The starting design was a 72-residue helical minibinder set against an antibiotic biosynthesis monooxygenase from the Terrabacteria group.

Target sequence: MDAEQFDALVRGFGRRQSRRQSWRGLAGVAAGATALVSSPGAHAQDATPDVSPAAATSPMETEIAWMPEWTVKSGTYEAVRGLLDEMEASARNEAGTLSYALYVSEDGQTITFYERYADEAAVLAHQATFSERFEARANDAMVCSRITVMGAPGEEIRRSISGCNPVYLTPLSGFPAR

Starting design: SITEREYKAKAYVLYFVVKNVNAMDDGDADELLKIMKENGVRQADRVSSLLKRYMSTGDRDALREAKEILRQ

Backbone model:
Amino acid sequence: MDAEQFDALVRGFGRRQSRRQSWRGLAGVAAGATALVSSPGAHAQDATPDVSPAAATSPMETEIAWMPEWTVKSGTYEAVRGLLDEMEASARNEAGTLSYALYVSEDGQTITFYERYADEAAVLAHQATFSERFEARANDAMVCSRITVMGAPGEEIRRSISGCNPVYLTPLSGFPAR
Amino acid sequence: SITEREYKAKAYVLYFVVKNVNAMDDGDADELLKIMKENGVRQADRVSSLLKRYMSTGDRDALREAKEILRQ
């Protein structure tokens, strides 16, 4: 399974949910006029051309790395030390997480993570755990002010981080860590 | 390799379950089962059975076990 197949699964599920909700609404609610404002897809565009045919890939072409910047609401990283320790311990056990390093700003207020993932599937497995165990606690204590993304993440990943002012960078040149 | 294909499918299915399990029905679980089998996921039938048990009874231990299998 790849990212395109996964995006199709998610879209198909969304269509089934919409049909289920429409059917339940008709069966369970007295008839009422609902003004549906049709929003034309203001930016509906043709699919971009496919990338080059499958060639041997380097780690830079399949890996996704990112650096989220989290500013602590209470002013210093010490207030969230326990949460950060739990997040690191969890990431250490993730098979597709290649790097997970935490850095604190000189004023102690911002934590920058350096995270490397083998592929899109690895990011999604991490995001599943993050959303389930850590997201609410992180957002209660901190603000994600920026995330710098290296690689080519798919639509689900882009949607999941859209609230952290993402900056998307594509590979130019280089080689993987030795 | 078949191990890499299995690993990727488990990660995608795990993510989908975490985000959507409370909105799924048996047909959605059957679609995930097909995907898991097509990609060589071992214990695919057990994962599907555990998800259906959770959806029908609210058995949170069943859901936890399904996620644990997908994380392996």

The binder's first helix lay between the target's N-terminal helix and the helix spanning A121 to E132, pressing Y12, Y15 and F16 against a hydrophobic patch around target F6. Acidic residues in and just before the binder's second helix paired with target R16 and R20, while its fourth helix reached target E132. All structures and outcomes described here are model predictions, unverified by experiment.

The first variant, M24Q, altered a loop methionine that rested on target F13. It ranked lower than the start. Glutamine found no stable partner, and the binder shifted, drawing its Y12 away from the target's N-terminus toward V10 and F13. A polar amide was probably a poor substitute for methionine against an aromatic ring.

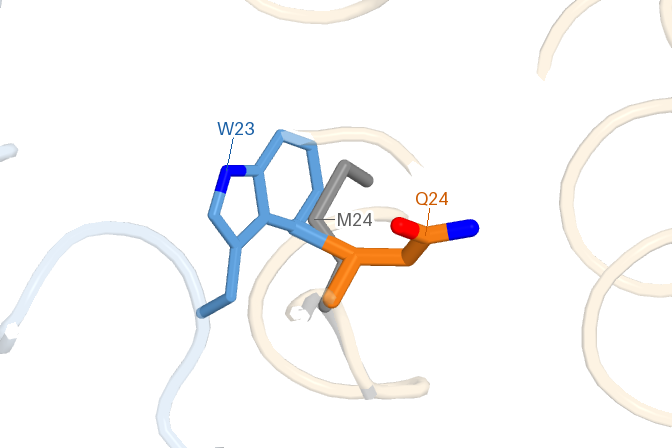
M24Q near target W23, with the old binder overlaid on the new pose, the old side chain gray, the new one orange and target residues blue. Dashes in these pictures mark polar contacts in a single prediction; some don't hold up in repeat predictions, and the text doesn't count them.

E31V replaced a second-helix glutamate that leaned on target L9 and formed a salt bridge with R16. The ranking was essentially unchanged. Valine lost the bridge and only grazed L9, while binder N20 picked up target L36. The bridge appeared dispensable, but the starting design was retained.

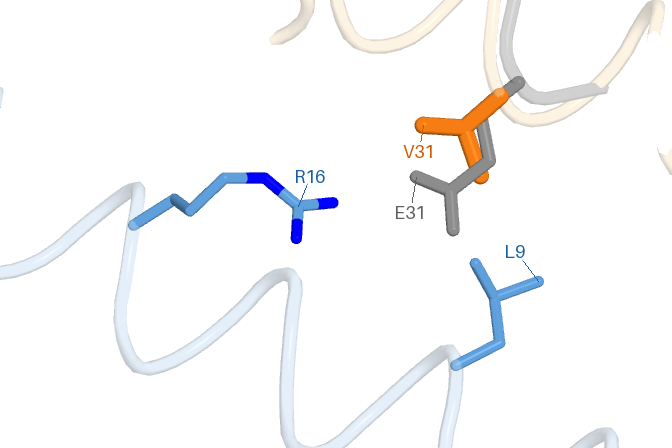
E31V with target L9 and R16.

Farther along that helix, N39 lay against target M1 and hydrogen-bonded to its backbone. The N39V variant underperformed in silico. Valine hardly reached M1 and has no side-chain group for hydrogen bonding, which likely loosened the hold on the target's N-terminus.

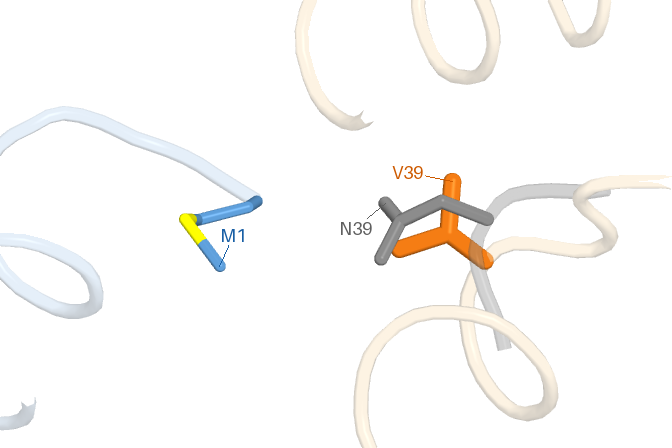
N39V with target M1.

F16G removed a first-helix ring nestled among target F6, L9, V10 and F13. Predicted affinity was far lower. Glycine kept only a faint contact with F13, the pose moved, and binder Y12 lost its grip on target M1, D2 and A3. The ring seemed to anchor the helix in this hydrophobic patch.

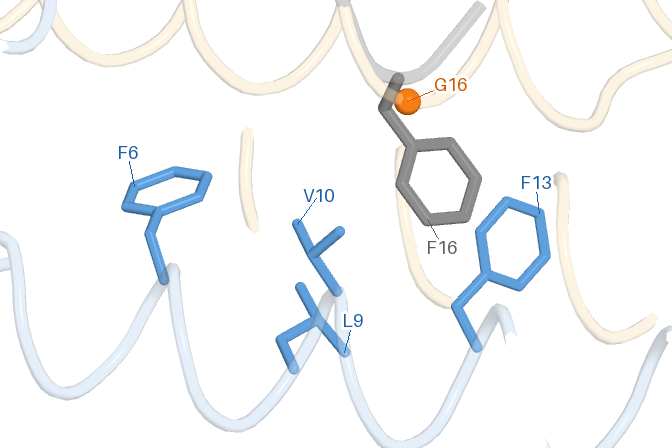
F16G with target F6, L9, V10 and F13.

A11G took away a first-helix methyl group that pressed on target A121. This variant ranked higher and became the working design. Glycine only brushed A121, L124 and A125, but binder K8 gained contact with target D119 and binder L14 with A125, while binder Y7 lost its hydrogen bond to the A122 backbone. Although glycine usually destabilizes helices, here it may have let two helices settle closer together.

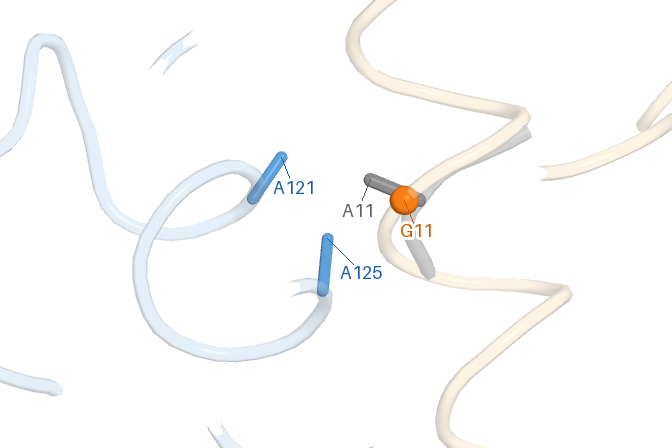
A11G with target A121 and A125.

At the end of the first helix, A23 made a backbone hydrogen bond to target R20. Adding a hydroxyl with A23S gave a variant that ranked worse than the working design. Serine lay only loosely against target F13, Q17 and R20, and the bond was absent, though whether that caused the decline was unclear.

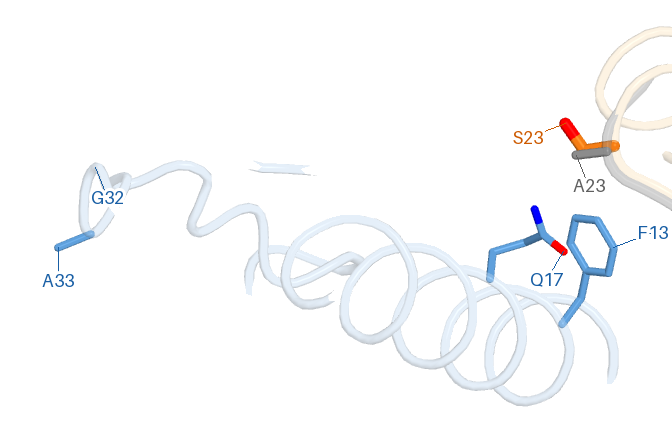
A23S with target F13, Q17, G32 and A33.

K19W put a large aromatic ring in place of a first-helix lysine that skimmed target G32, T34 and S131. It ranked far lower. Tryptophan retained just a glancing contact with S131. Such sparse contacts did not explain the size of the drop, although a rigid ring may have been harder to accommodate than a flexible, charged chain.

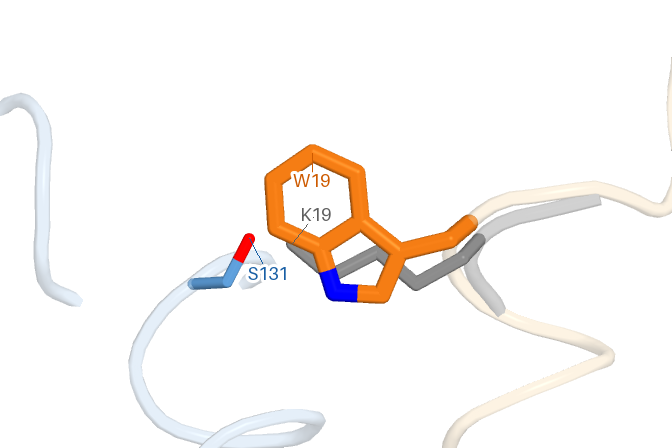
K19W with target S131.

E31D shortened the glutamate that touched target L9 and paired with R16. Predicted affinity was lower. Aspartate preserved the salt bridge but lost L9, so charge alone was not enough. Since valine had been tolerated, some nonpolar surface near L9 may have mattered more, and aspartate is also a poor helix former.

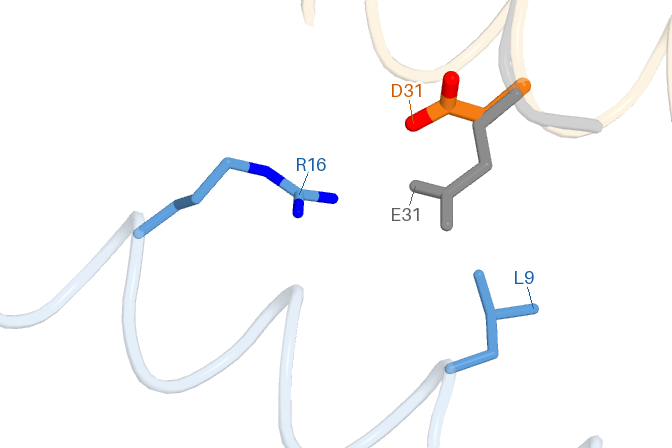
E31D with target L9 and R16.

In the working design, Y7 of the first helix sat against target G96 and hydrogen-bonded to its backbone. Y7R outperformed that design in silico. Arginine stretched along target A95 and G96 and formed a salt bridge with D119. Its positive charge plausibly suited a spot where D119 lay close to the binder's own acidic E4. The working design now carried Y7R/A11G.

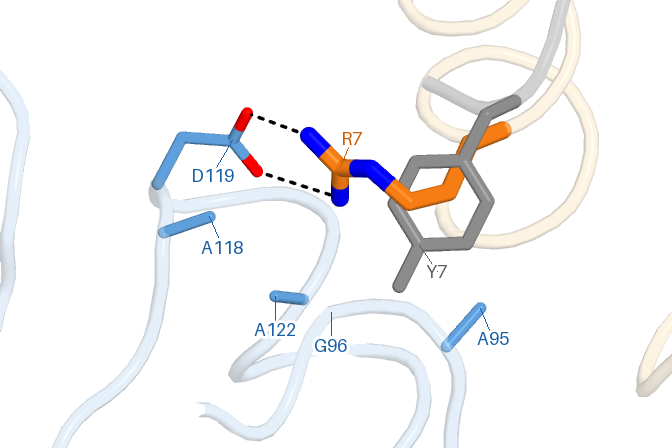
Y7R with target A95, G96, A118, D119 and A122.

A23S was then tested on this background, where the alanine's backbone bonded to target Q17. The variant ranked about level with the working design. Serine's backbone bonded to target R20 instead. The earlier penalty thus seemed to depend on context, but the hydroxyl offered no advantage, and alanine stayed.

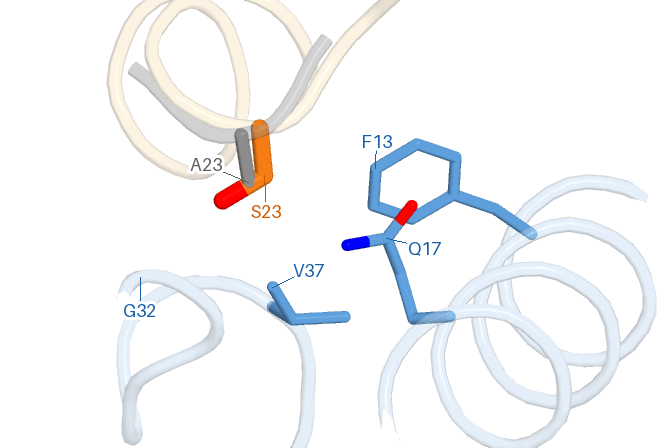
A23S with target F13, Q17, G32 and V37.

G11A restored the methyl group where glycine lightly met target A121, L124 and A125. The variant ranked far worse. Alanine bore on A121 again, as it had at the start. Together with the forward substitution, this suggested that even a methyl acted as a wedge between the helices.

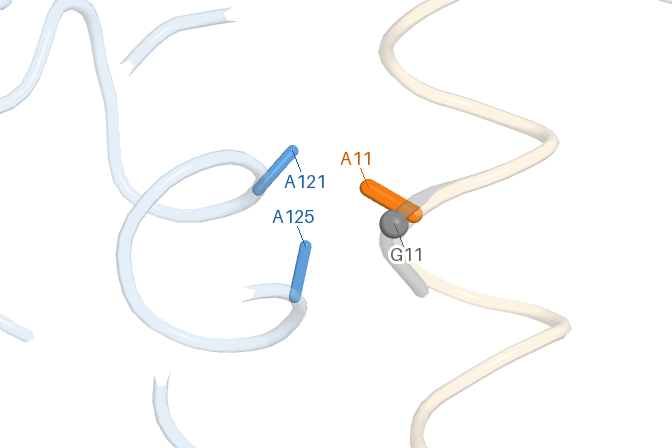
G11A with target A121 and A125.

S49A changed a third-helix serine with no persistent target contact. It underperformed in silico by a wide margin, and the variant could not be placed on the target with confidence. Interface contacts offered no explanation. An effect on the binder's own fold was possible but unproven.

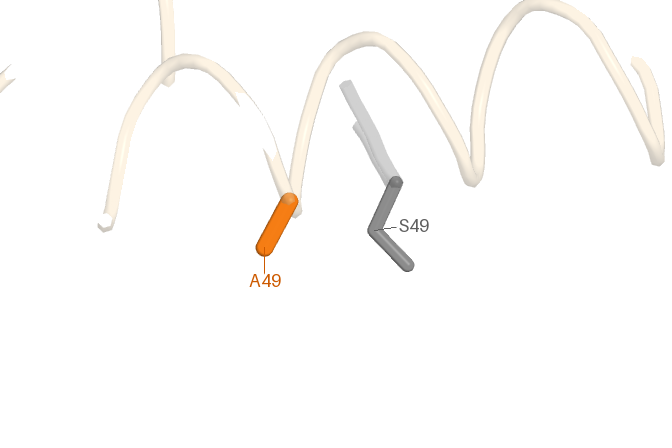
S49A, with the variant overlaid on the earlier design's pose and no target residue near enough to draw.

R5Q neutralized a first-helix arginine that also lacked a steady partner on the target. Predicted affinity stayed about the same. Glutamine made no lasting contact either, consistent with a position contributing little to the interface, and the substitution was not kept.

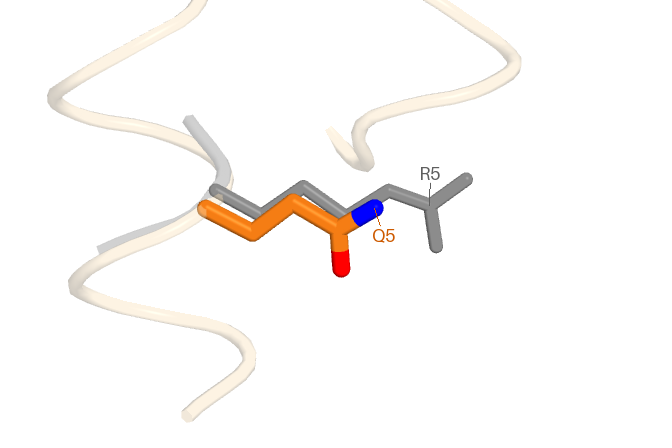
R5Q, with no target residue near enough to draw.

Y15W enlarged a ring surrounded by target F6, L124, Q127, A128 and E156. It ranked neither better nor worse. Tryptophan kept those neighbors, reached S160 and hydrogen-bonded to E156. The site evidently accepted either aromatic, but the added contacts brought no predicted gain, so tyrosine remained.

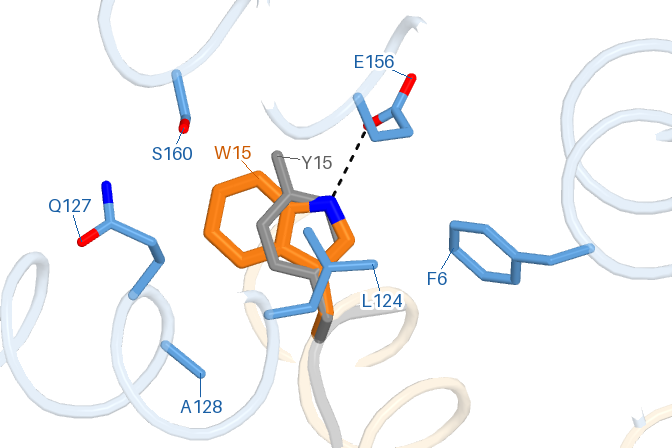
Y15W with target F6, L124, Q127, A128, E156 and S160.

On the fourth helix, K67 lay along target E132 and formed a salt bridge with it. K67L left the ranking much as it was and was not adopted. Leucine still touched E132, while binder V18 lost that contact and binder K8 gained a bridge to target D119. The lysine's charge may have been redundant, since binder R71 also paired with E132.

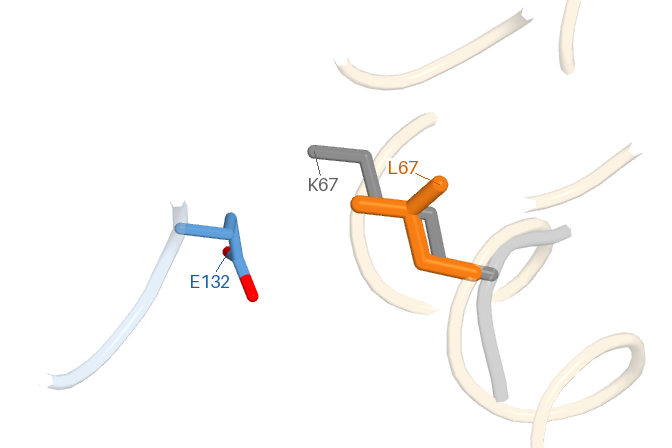
K67L with target E132.

E31L offered a longer hydrophobic side chain in place of the glutamate touching target L9 and R16. Predicted affinity was comparable to that of the working design. Leucine sat against L9 without the salt bridge, matching the inference that this position could spare its charge if some nonpolar surface remained. Glutamate was retained.

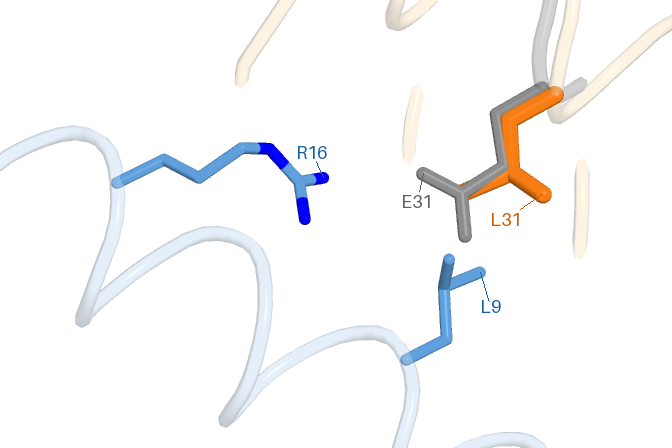
E31L with target L9 and R16.

A23T introduced a branched, hydroxyl-bearing residue where the alanine's backbone bonded to target Q17. The variant ranked about the same and was set aside. Threonine lost the bond and made only marginal contact with target F13, Q17 and R20, suggesting that the bond was not essential.

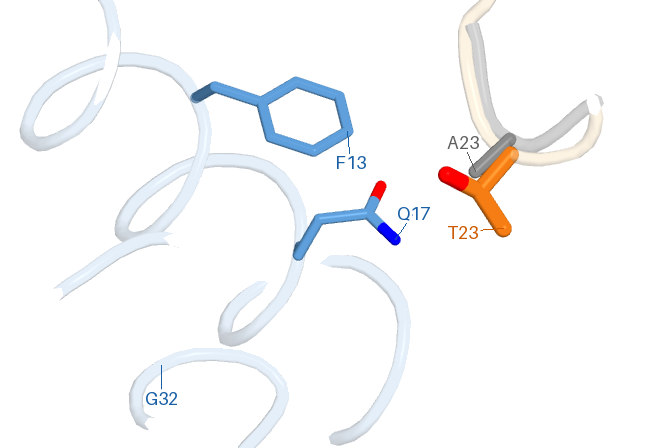
A23T with target F13, Q17 and G32.

N39L swapped the asparagine that touched target M1 and bonded to its backbone for a nonpolar residue of similar size. It ranked lower. Unlike valine, leucine maintained full contact with M1, but it too lacked the hydrogen bond, making that bond the likeliest reason asparagine outranked both.

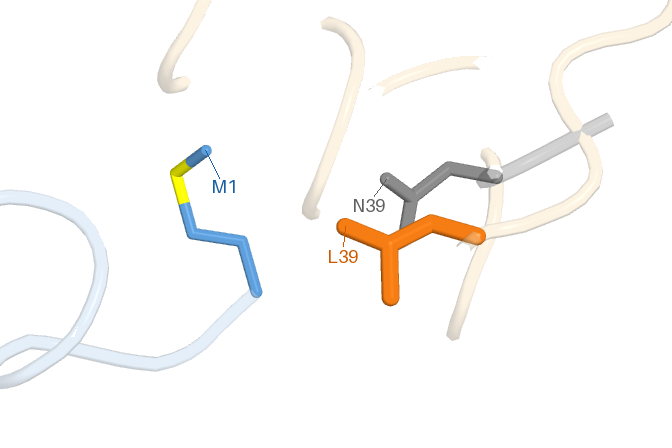
N39L with target M1.

The best design overall was Y7R/A11G, which ranked far higher than the start and had a confidently predicted interface.

Final design: SITERERKAKGYVLYFVVKNVNAMDDGDADELLKIMKENGVRQADRVSSLLKRYMSTGDRDALREAKEILRQ

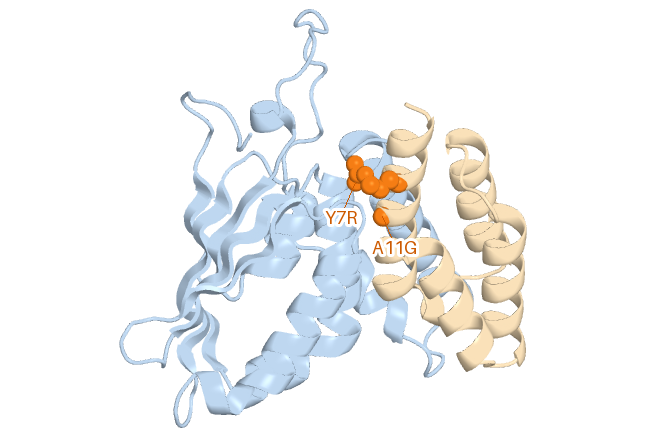
The final complex, with the target pale blue, the binder pale orange and the positions changed from the start marked by orange spheres.

Against this target, the predictions favored a hydrophobic center built on the binder's first helix. F16 filled the patch formed by target F6, L9, V10 and F13, and position 15 accepted tyrosine or tryptophan. Y12, never varied, spanned the target's N-terminus and A121, while M24 supplied nonpolar contact with target F13. Where the helix passed target A121 and A125, glycine was preferred at position 11.

Around that center, the predictions favored arginine at binder position 7, opposite target D119, and asparagine at 39 to hydrogen-bond with the backbone of target M1. Binder D25, D28 and R71 met opposite charges on the target but were untested, whereas the salt bridges from positions 31 and 67 could each be spared. The substitutions to avoid were added bulk at 11, loss of the ring at 16, tryptophan at 19, glutamine at 24, aspartate at 31 and aliphatic residues at 39. Serine at 49 was also best left in place, despite having no steady contact with the target.